# Side-chain edits to a minibinder against a Chloroflexota acetyltransferase

The target was a putative acetyltransferase from Chloroflexota, or possibly one domain of it.

Target sequence: MYIELMREVTDEIIAAFEKLMPQLNHHLSAPTHDELQKMAASQATHVFFARLPDEHGQIVGSATLGTYRTPTGLHAWIEDVVVDRSARRKGVGRALTEACLEQARALGLSEVNLTSRSARCAANLLYQAMGFIRRETNLYRYSLQD

Starting binder sequence: MSDAEIYRALMRKLKRNMRQVFRQARALGHSREQAKDQAADIGYDYLGLARQNPEKAAAIRALQGDATDDEIMKDLMQQADDDDDFWQ

Predicted complex (target, then binder):
């Protein structure tokens, strides 16, 4: 298995997101080429891909580390962890999560956050086994679309 | 701890995690087959984590030889299905 950071946008990457995004949420489509270029150019966005079986293999998963700075310091979240259905049970999701944690450590972060739906029972237990602590807090959303 | 003791402790924890995932999935309204499917997922993930630890990886090799995670999990899922109390 080979984990890599997105450094530039390719046709392969676009095709990979076309396949992966509906598996994350069936309403999602792939990002546009322009949106992907903005992600690749951002110092605050770190998009990782997983390939099987090696660096010449197909892209089978993605995860994103997002960062932002506030008066309390640099903060980070792991977003959009998705693994192709055909690549399940091969440690891909864990490896992508580990790559995000390694990147955060290299950036000098002391902690990384994520959210996960309660129905993702196996993933939630995996995060705890990896050392994530389940927090008791509320997540609130305000819609800006009228 | 011996390789056998390490392996037994690993398998106990793996089975406990699988049962926990099964029960949680069932409580959320998943079918028995969907709940078993998620339980299998945590079994694979836990084996993957165990292989990153040198002591646990050595214990797996000592007790399972060259068996793949698929082979280990196939036997484990069969044992679970044969145990009347496992999927409770």
């Amino acid at each position: 298995m080979y984990i890599e950071l997105m450094r530039e946008v390719t046709d392969e990457i676009i095709a990979a997101f076309e396949k992966l995004m509906p598996q994350l949420n069936h309403h999602l489509s792939a990002p546009t080429h322009d949106e992907l270029q903005k992600m690749a150019a951002s110092q605050a966005t770190h998009v990782f891909f997983a390939r099987l079986p090696d660096e010449h293999g197909q892209i089978v998963g993605s995860a994103t580390l997002g960062t932002y700075r506030t008066p309390t310091g640099l903060h980070a979240w792991i977003e959009d962890v998705v693994v192709d259905r055909s690549a399940r049970r091969k440690g891909v999701g864990r490896a992508l999560t580990e790559a995000c944690l390694e990147q955060a450590r290299a950036l000098g972060l002391s902690e990384v956050n994520l959210t996960s739906r309660s129905a993702r029972c196996a993933a939630n237990l995996l995060y705890q086994a990896m050392g994530f602590i389940r927090r008791e807090t509320n997540l609130y959303r305000y819609s800006l679309q009228d | 701890m011996s390789d056998a003791e390490i392996y037994r402790a690993l398998m106990r924890k793996l089975k406990r995690n699988m049962r926990q995932v099964f029960r949680q999935a069932r409580a959320l309204g998943h079918s028995r087959e969907q709940a078993k499917d998620q339980a299998a997922d945590i079994g694979y993930d836990y084996l993957g984590l165990a292989r990153q630890n040198p002591e646990k990886a050595a214990a797996i090799r000592a007790l399972q030889g060259d068996a793949t995670d698929d082979e280990i999990m196939k036997d484990l899922m069969q044992q679970a299905d044969d145990d009347d109390d496992f999927w409770q």

All structures and binding outcomes described here were computed, and none was measured.

## Q24R

Q24R left predicted affinity essentially unchanged. Q24, in the binder's first helix, only grazed target C121, whereas arginine packed against it. Binder Y46 also gained contact with target A129, but binder V21 and L49 lost contact with target L125 and L126, respectively, and binder Q38 lost its hydrogen bond to the C121 backbone. Gains and losses may have cancelled, and the starting design remained the parent.

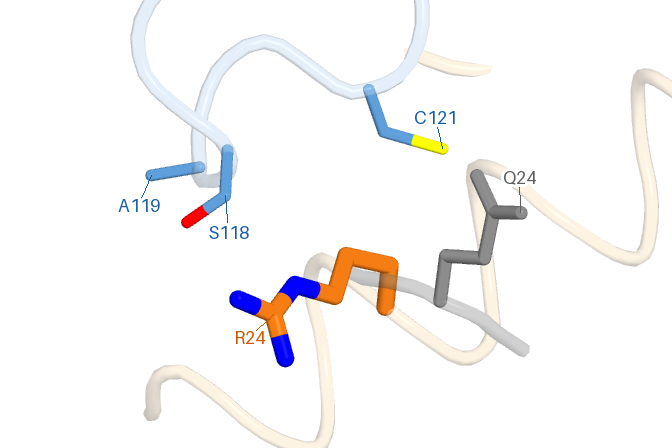
Q24R beside target S118, A119 and C121, with the old side chain in gray, the new one in orange and target residues in blue. In every panel, a dashed line is a polar contact in that particular model; only those that persist from model to model count as bonds in the text.

## N17V and D41Y

Together, N17V and D41Y were predicted to weaken binding greatly. In the parent, N17 in helix 1 lightly touched target L125, and D41 in helix 2 formed salt bridges with the target's loop residues R88 and R89. The candidate could not be placed reliably on the target. Replacing a compact carboxylate with a large neutral ring was a plausible cause, although the valine may have contributed.

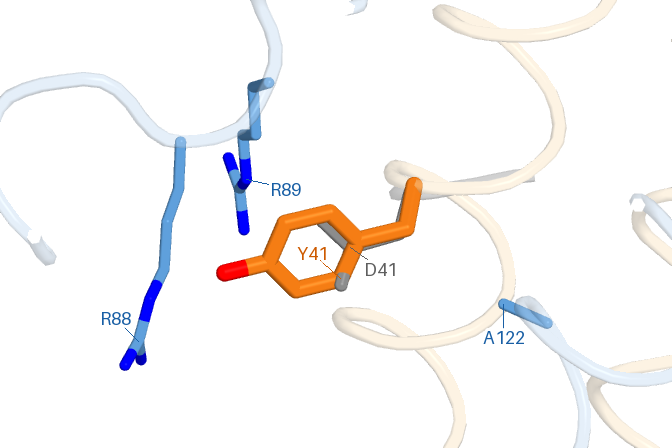
D41Y with target R88, R89 and A122.

## V21A and D41N

Predicted affinity decreased sharply with V21A and D41N. Binder V21, in helix 1, had rested against target C121, A122 and L125, and alanine offered less nonpolar surface to that helical patch. Asparagine kept roughly the shape of D41 without the charge that paired with the target arginines. No dependable bound structure emerged, and either loss could have been responsible.

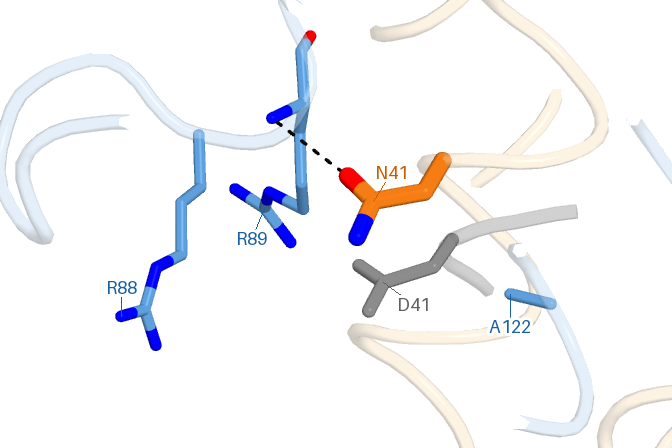
D41N with target R88, R89 and A122.

## A40Y and D41N

The predicted effect of A40Y with D41N was negative. A40, in binder helix 2, had made only glancing contact with target R89, and the candidate's binding mode was uncertain. The recurrence of D41N in a weaker candidate suggested that the charge mattered, but a poor fit of the tyrosine could not be excluded.

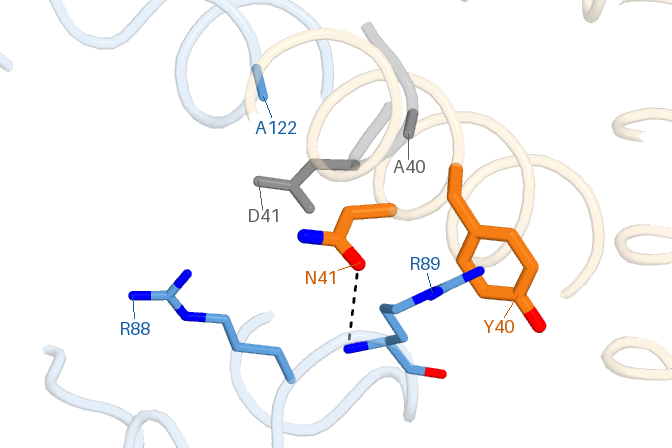
A40Y and D41N with target R88, R89 and A122.

## D41E and Q52Y

Combining D41E with Q52Y produced a large decrease in predicted affinity. Glutamate preserved the charge facing target R88 and R89 but lengthened the side chain by a methylene group. Tyrosine replaced a helix 2 glutamine that had hydrogen-bonded to target E98. With no reliable complex to inspect, a misplaced carboxylate and a disrupted hydrogen bond both remained possible explanations.

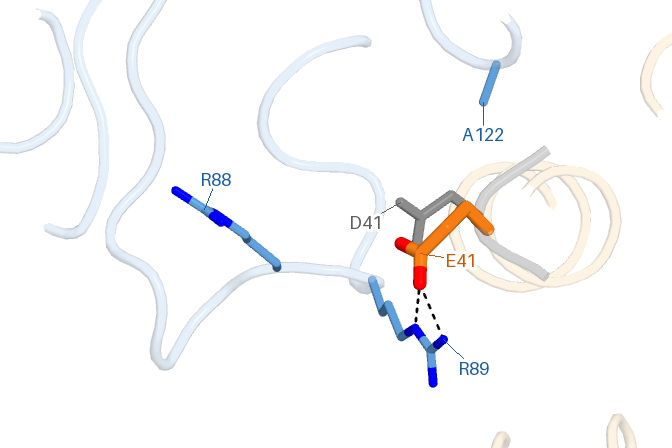
D41E with target R88, R89 and A122.

## A40M

A40M was predicted to strengthen binding. Where alanine had scarcely reached target R89, methionine packed against it. Arginine has a hydrocarbon stem beneath its charged tip, and a flexible nonpolar side chain could plausibly cover it without disturbing nearby salt bridges. This candidate became the parent.

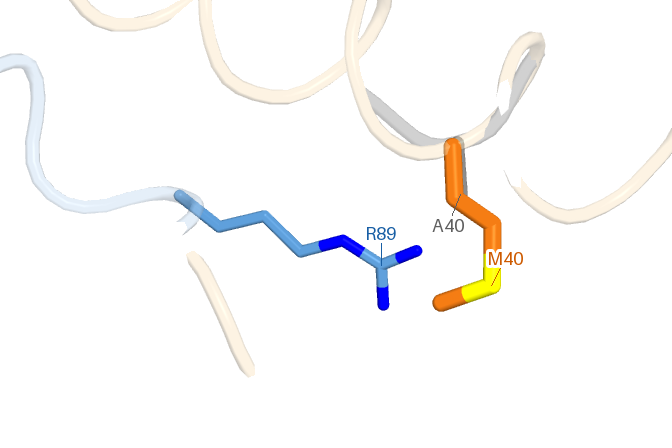
A40M beside target R89.

## V21I and Q38L

For V21I with Q38L, the predicted effect was strongly negative. In the new parent, Q38 in helix 2 packed against target C121 and hydrogen-bonded to the backbone of A119, C121 and A122. A leucine side chain could not form such bonds, while isoleucine added bulk where V21 met target C121, A122 and L125. The modelled placement was too uncertain to show which mattered more.

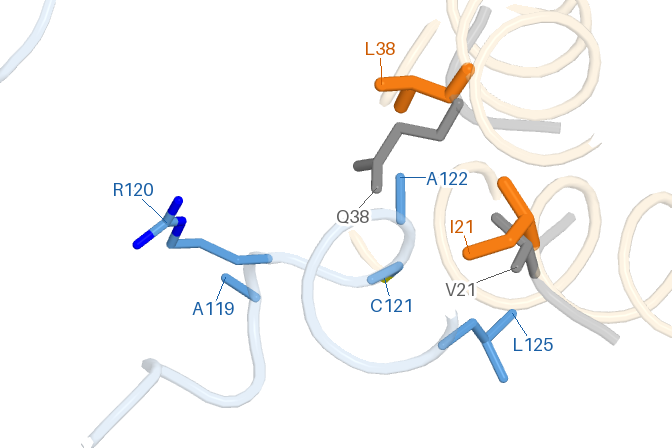
V21I and Q38L with target A119, R120, C121, A122 and L125.

## V21I and Q38E

Pairing V21I with Q38E was also predicted to weaken binding substantially. I21 kept the valine's contacts, but E38 made no persistent contact with the target, and binder I42 lost its packing against target L126. Glutamine's amide can donate hydrogen bonds to backbone carbonyls, which a charged glutamate cannot. This pointed to Q38 as the likelier source of the loss, although V21I was present in both candidates and was never tested alone.

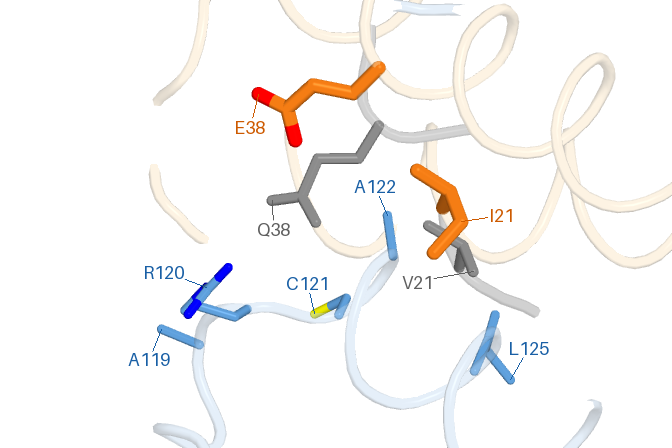
V21I and Q38E with target A119, R120, C121, A122 and L125.

## I60L

I60L had a neutral predicted effect. Neither isoleucine nor leucine at this site in binder helix 3 made lasting contact with the target, consistent with a conservative exchange away from the interface. The parent was retained.

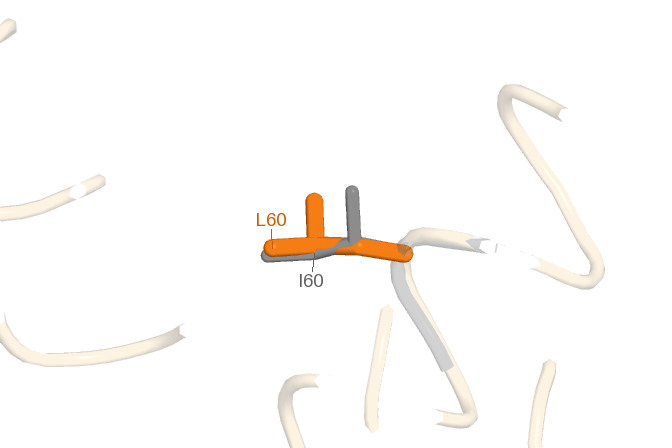
I60L, with no target residue near enough to be drawn.

## Y44W

With Y44W, predicted affinity decreased steeply. Both aromatic residues packed against target R89 from helix 2, and binder L49 even gained contact with target M130. These contacts did not explain the loss. The larger indole may have fitted less well, or tyrosine's hydroxyl may have been useful.

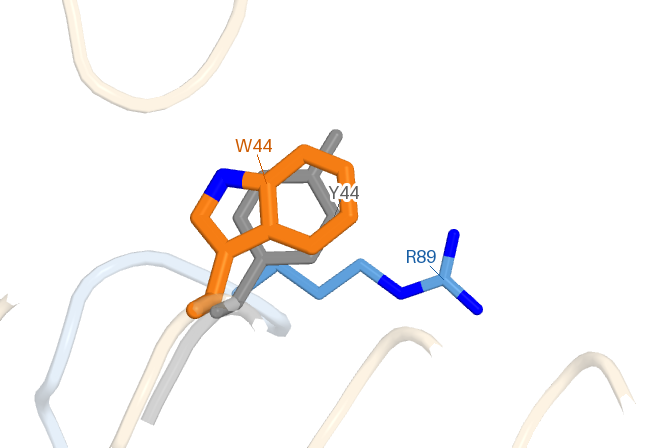
Y44W beside target R89.

## N17Y

Predicted affinity increased with N17Y. In the A40M parent, N17 already packed against target L125, and tyrosine kept that partner. An aromatic ring probably covered the leucine better than a small polar amide did. The edit was carried forward alongside A40M.

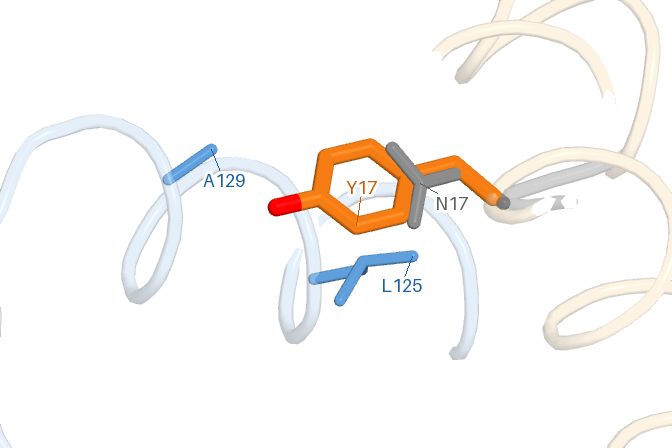
N17Y with target L125 and A129.

## I42Y and G48E

I42Y and G48E, both in helix 2, had a large negative predicted effect. I42 had sat against the nonpolar target residues A122, L125 and L126, while G48 had brushed target R94. Although glutamate could in principle pair with that arginine, no credible bound arrangement was found. Either larger side chain might have crowded the interface.

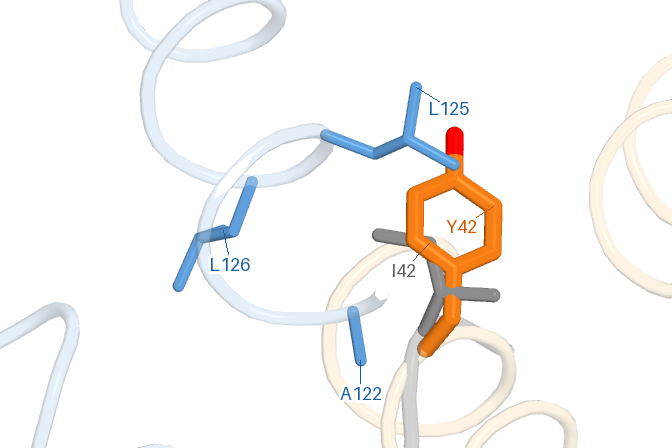
I42Y with target A122, L125 and L126.

## Q20N and Y46W

A marked weakening of binding was predicted for Q20N with Y46W. Q20, in helix 1, had packed against target L125, whereas Y46, in helix 2, had no stable target contact in the parent. The candidate's position on the target was unresolved. The shorter asparagine may have fallen short of L125, or tryptophan may have disturbed the binder's own packing.

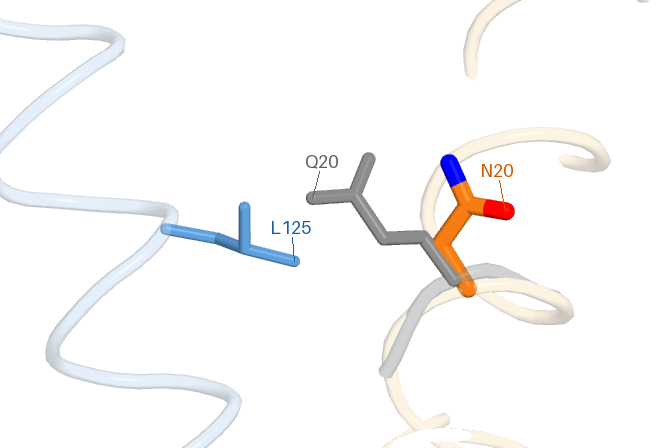
Q20N beside target L125.

## H30F and D84P

The predicted effect of H30F with D84P was positive. Both lay in binder loops. H30 had only skimmed target A119, whereas phenylalanine packed against it, a suitable match for alanine's methyl group. Position 84 had no sustained target contact before or after. The new packing was the more direct explanation, but proline could have helped by stiffening its loop, and the edits were not separated. Both joined the parent.

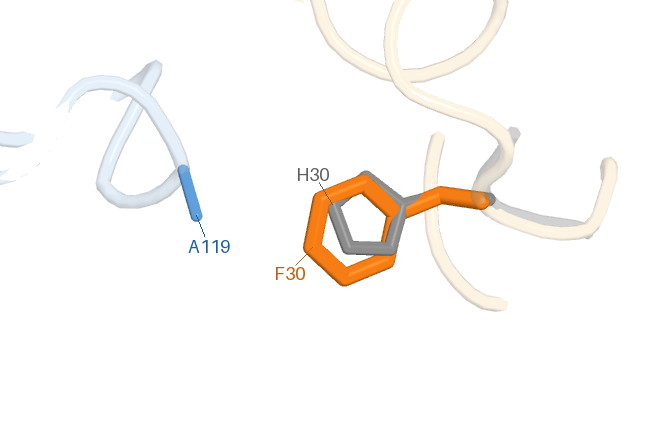
H30F beside target A119.

## I60L in the updated parent

Repeated in this background, I60L again made no appreciable difference to predicted affinity. The helix 3 position still did not engage the target with either side chain, and isoleucine was kept.

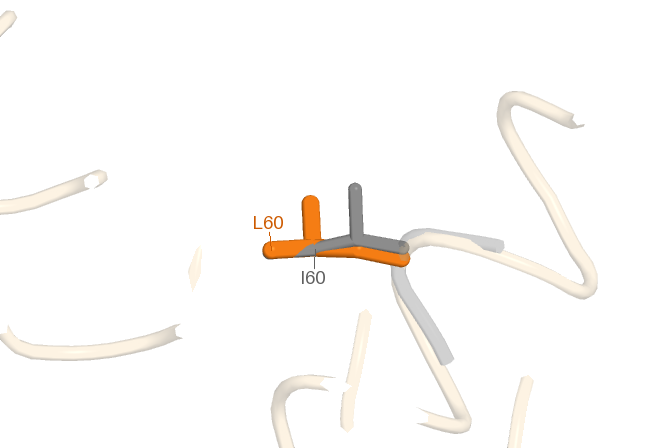
I60L in the updated parent, with no target residue within drawing range.

## M1Q and K56L

M1Q and K56L together were predicted to leave binding about the same. Neither the binder's N-terminal residue nor position 56 in helix 3 held contact with the target, before or after editing. Binder Y46 gained packing against target A129 without evident benefit, and the edits were not adopted.

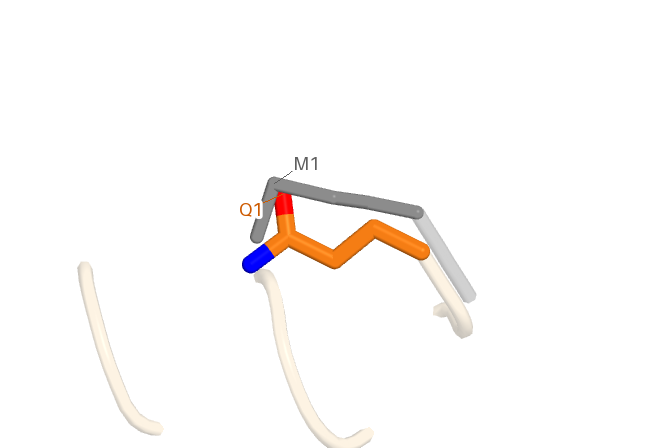
M1Q, with no target residue close enough to be shown.

## The final design and the target's preferences

The best design carried N17Y, H30F, A40M and D84P. Its interface was modelled with confidence, and its predicted affinity was much higher than that of the starting design.

Final binder sequence: MSDAEIYRALMRKLKRYMRQVFRQARALGFSREQAKDQAMDIGYDYLGLARQNPEKAAAIRALQGDATDDEIMKDLMQQADDDPDFWQ

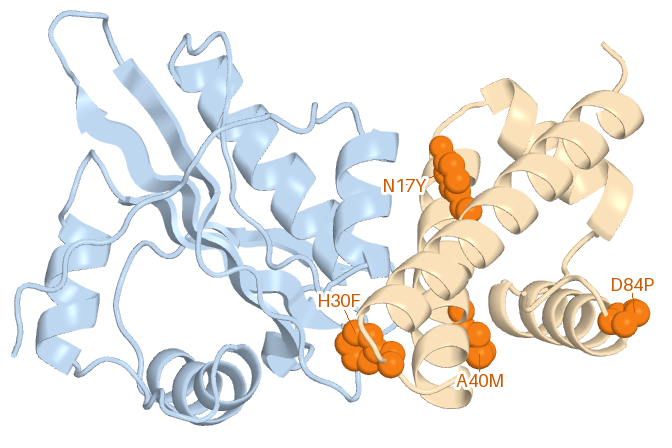
The final complex, with the target in pale blue, the binder in pale orange and side chains that differ from the start as orange spheres.

The predictions favored nonpolar coverage of the target's helical patch at C121, A122, L125 and L126, centered on binder V21 and I42. Binder Y17, Q20, Q24 and D45 added packing around it, and F30 extended the coverage to target A119. Farther along, binder L49 met target R94, A129 and M130, and Q52 hydrogen-bonded to target E98.

The favored polar contacts were salt bridges from binder D37 and D41 to target R88 and R89, and hydrogen bonds from the neutral amide of binder Q38 to the target backbone at A119, C121 and A122. Target R89 also accepted packing from binder M40 and Y44.

Overall, the predictions favored larger nonpolar or aromatic side chains at peripheral binder positions, namely methionine at 40, tyrosine at 17 and probably phenylalanine at 30. They disfavored tryptophan at 44 and every candidate that altered V21, Q38, D41 or I42, although those positions were only changed in paired edits. Substitutions confined to the N-terminus and helix 3 offered no predicted gain.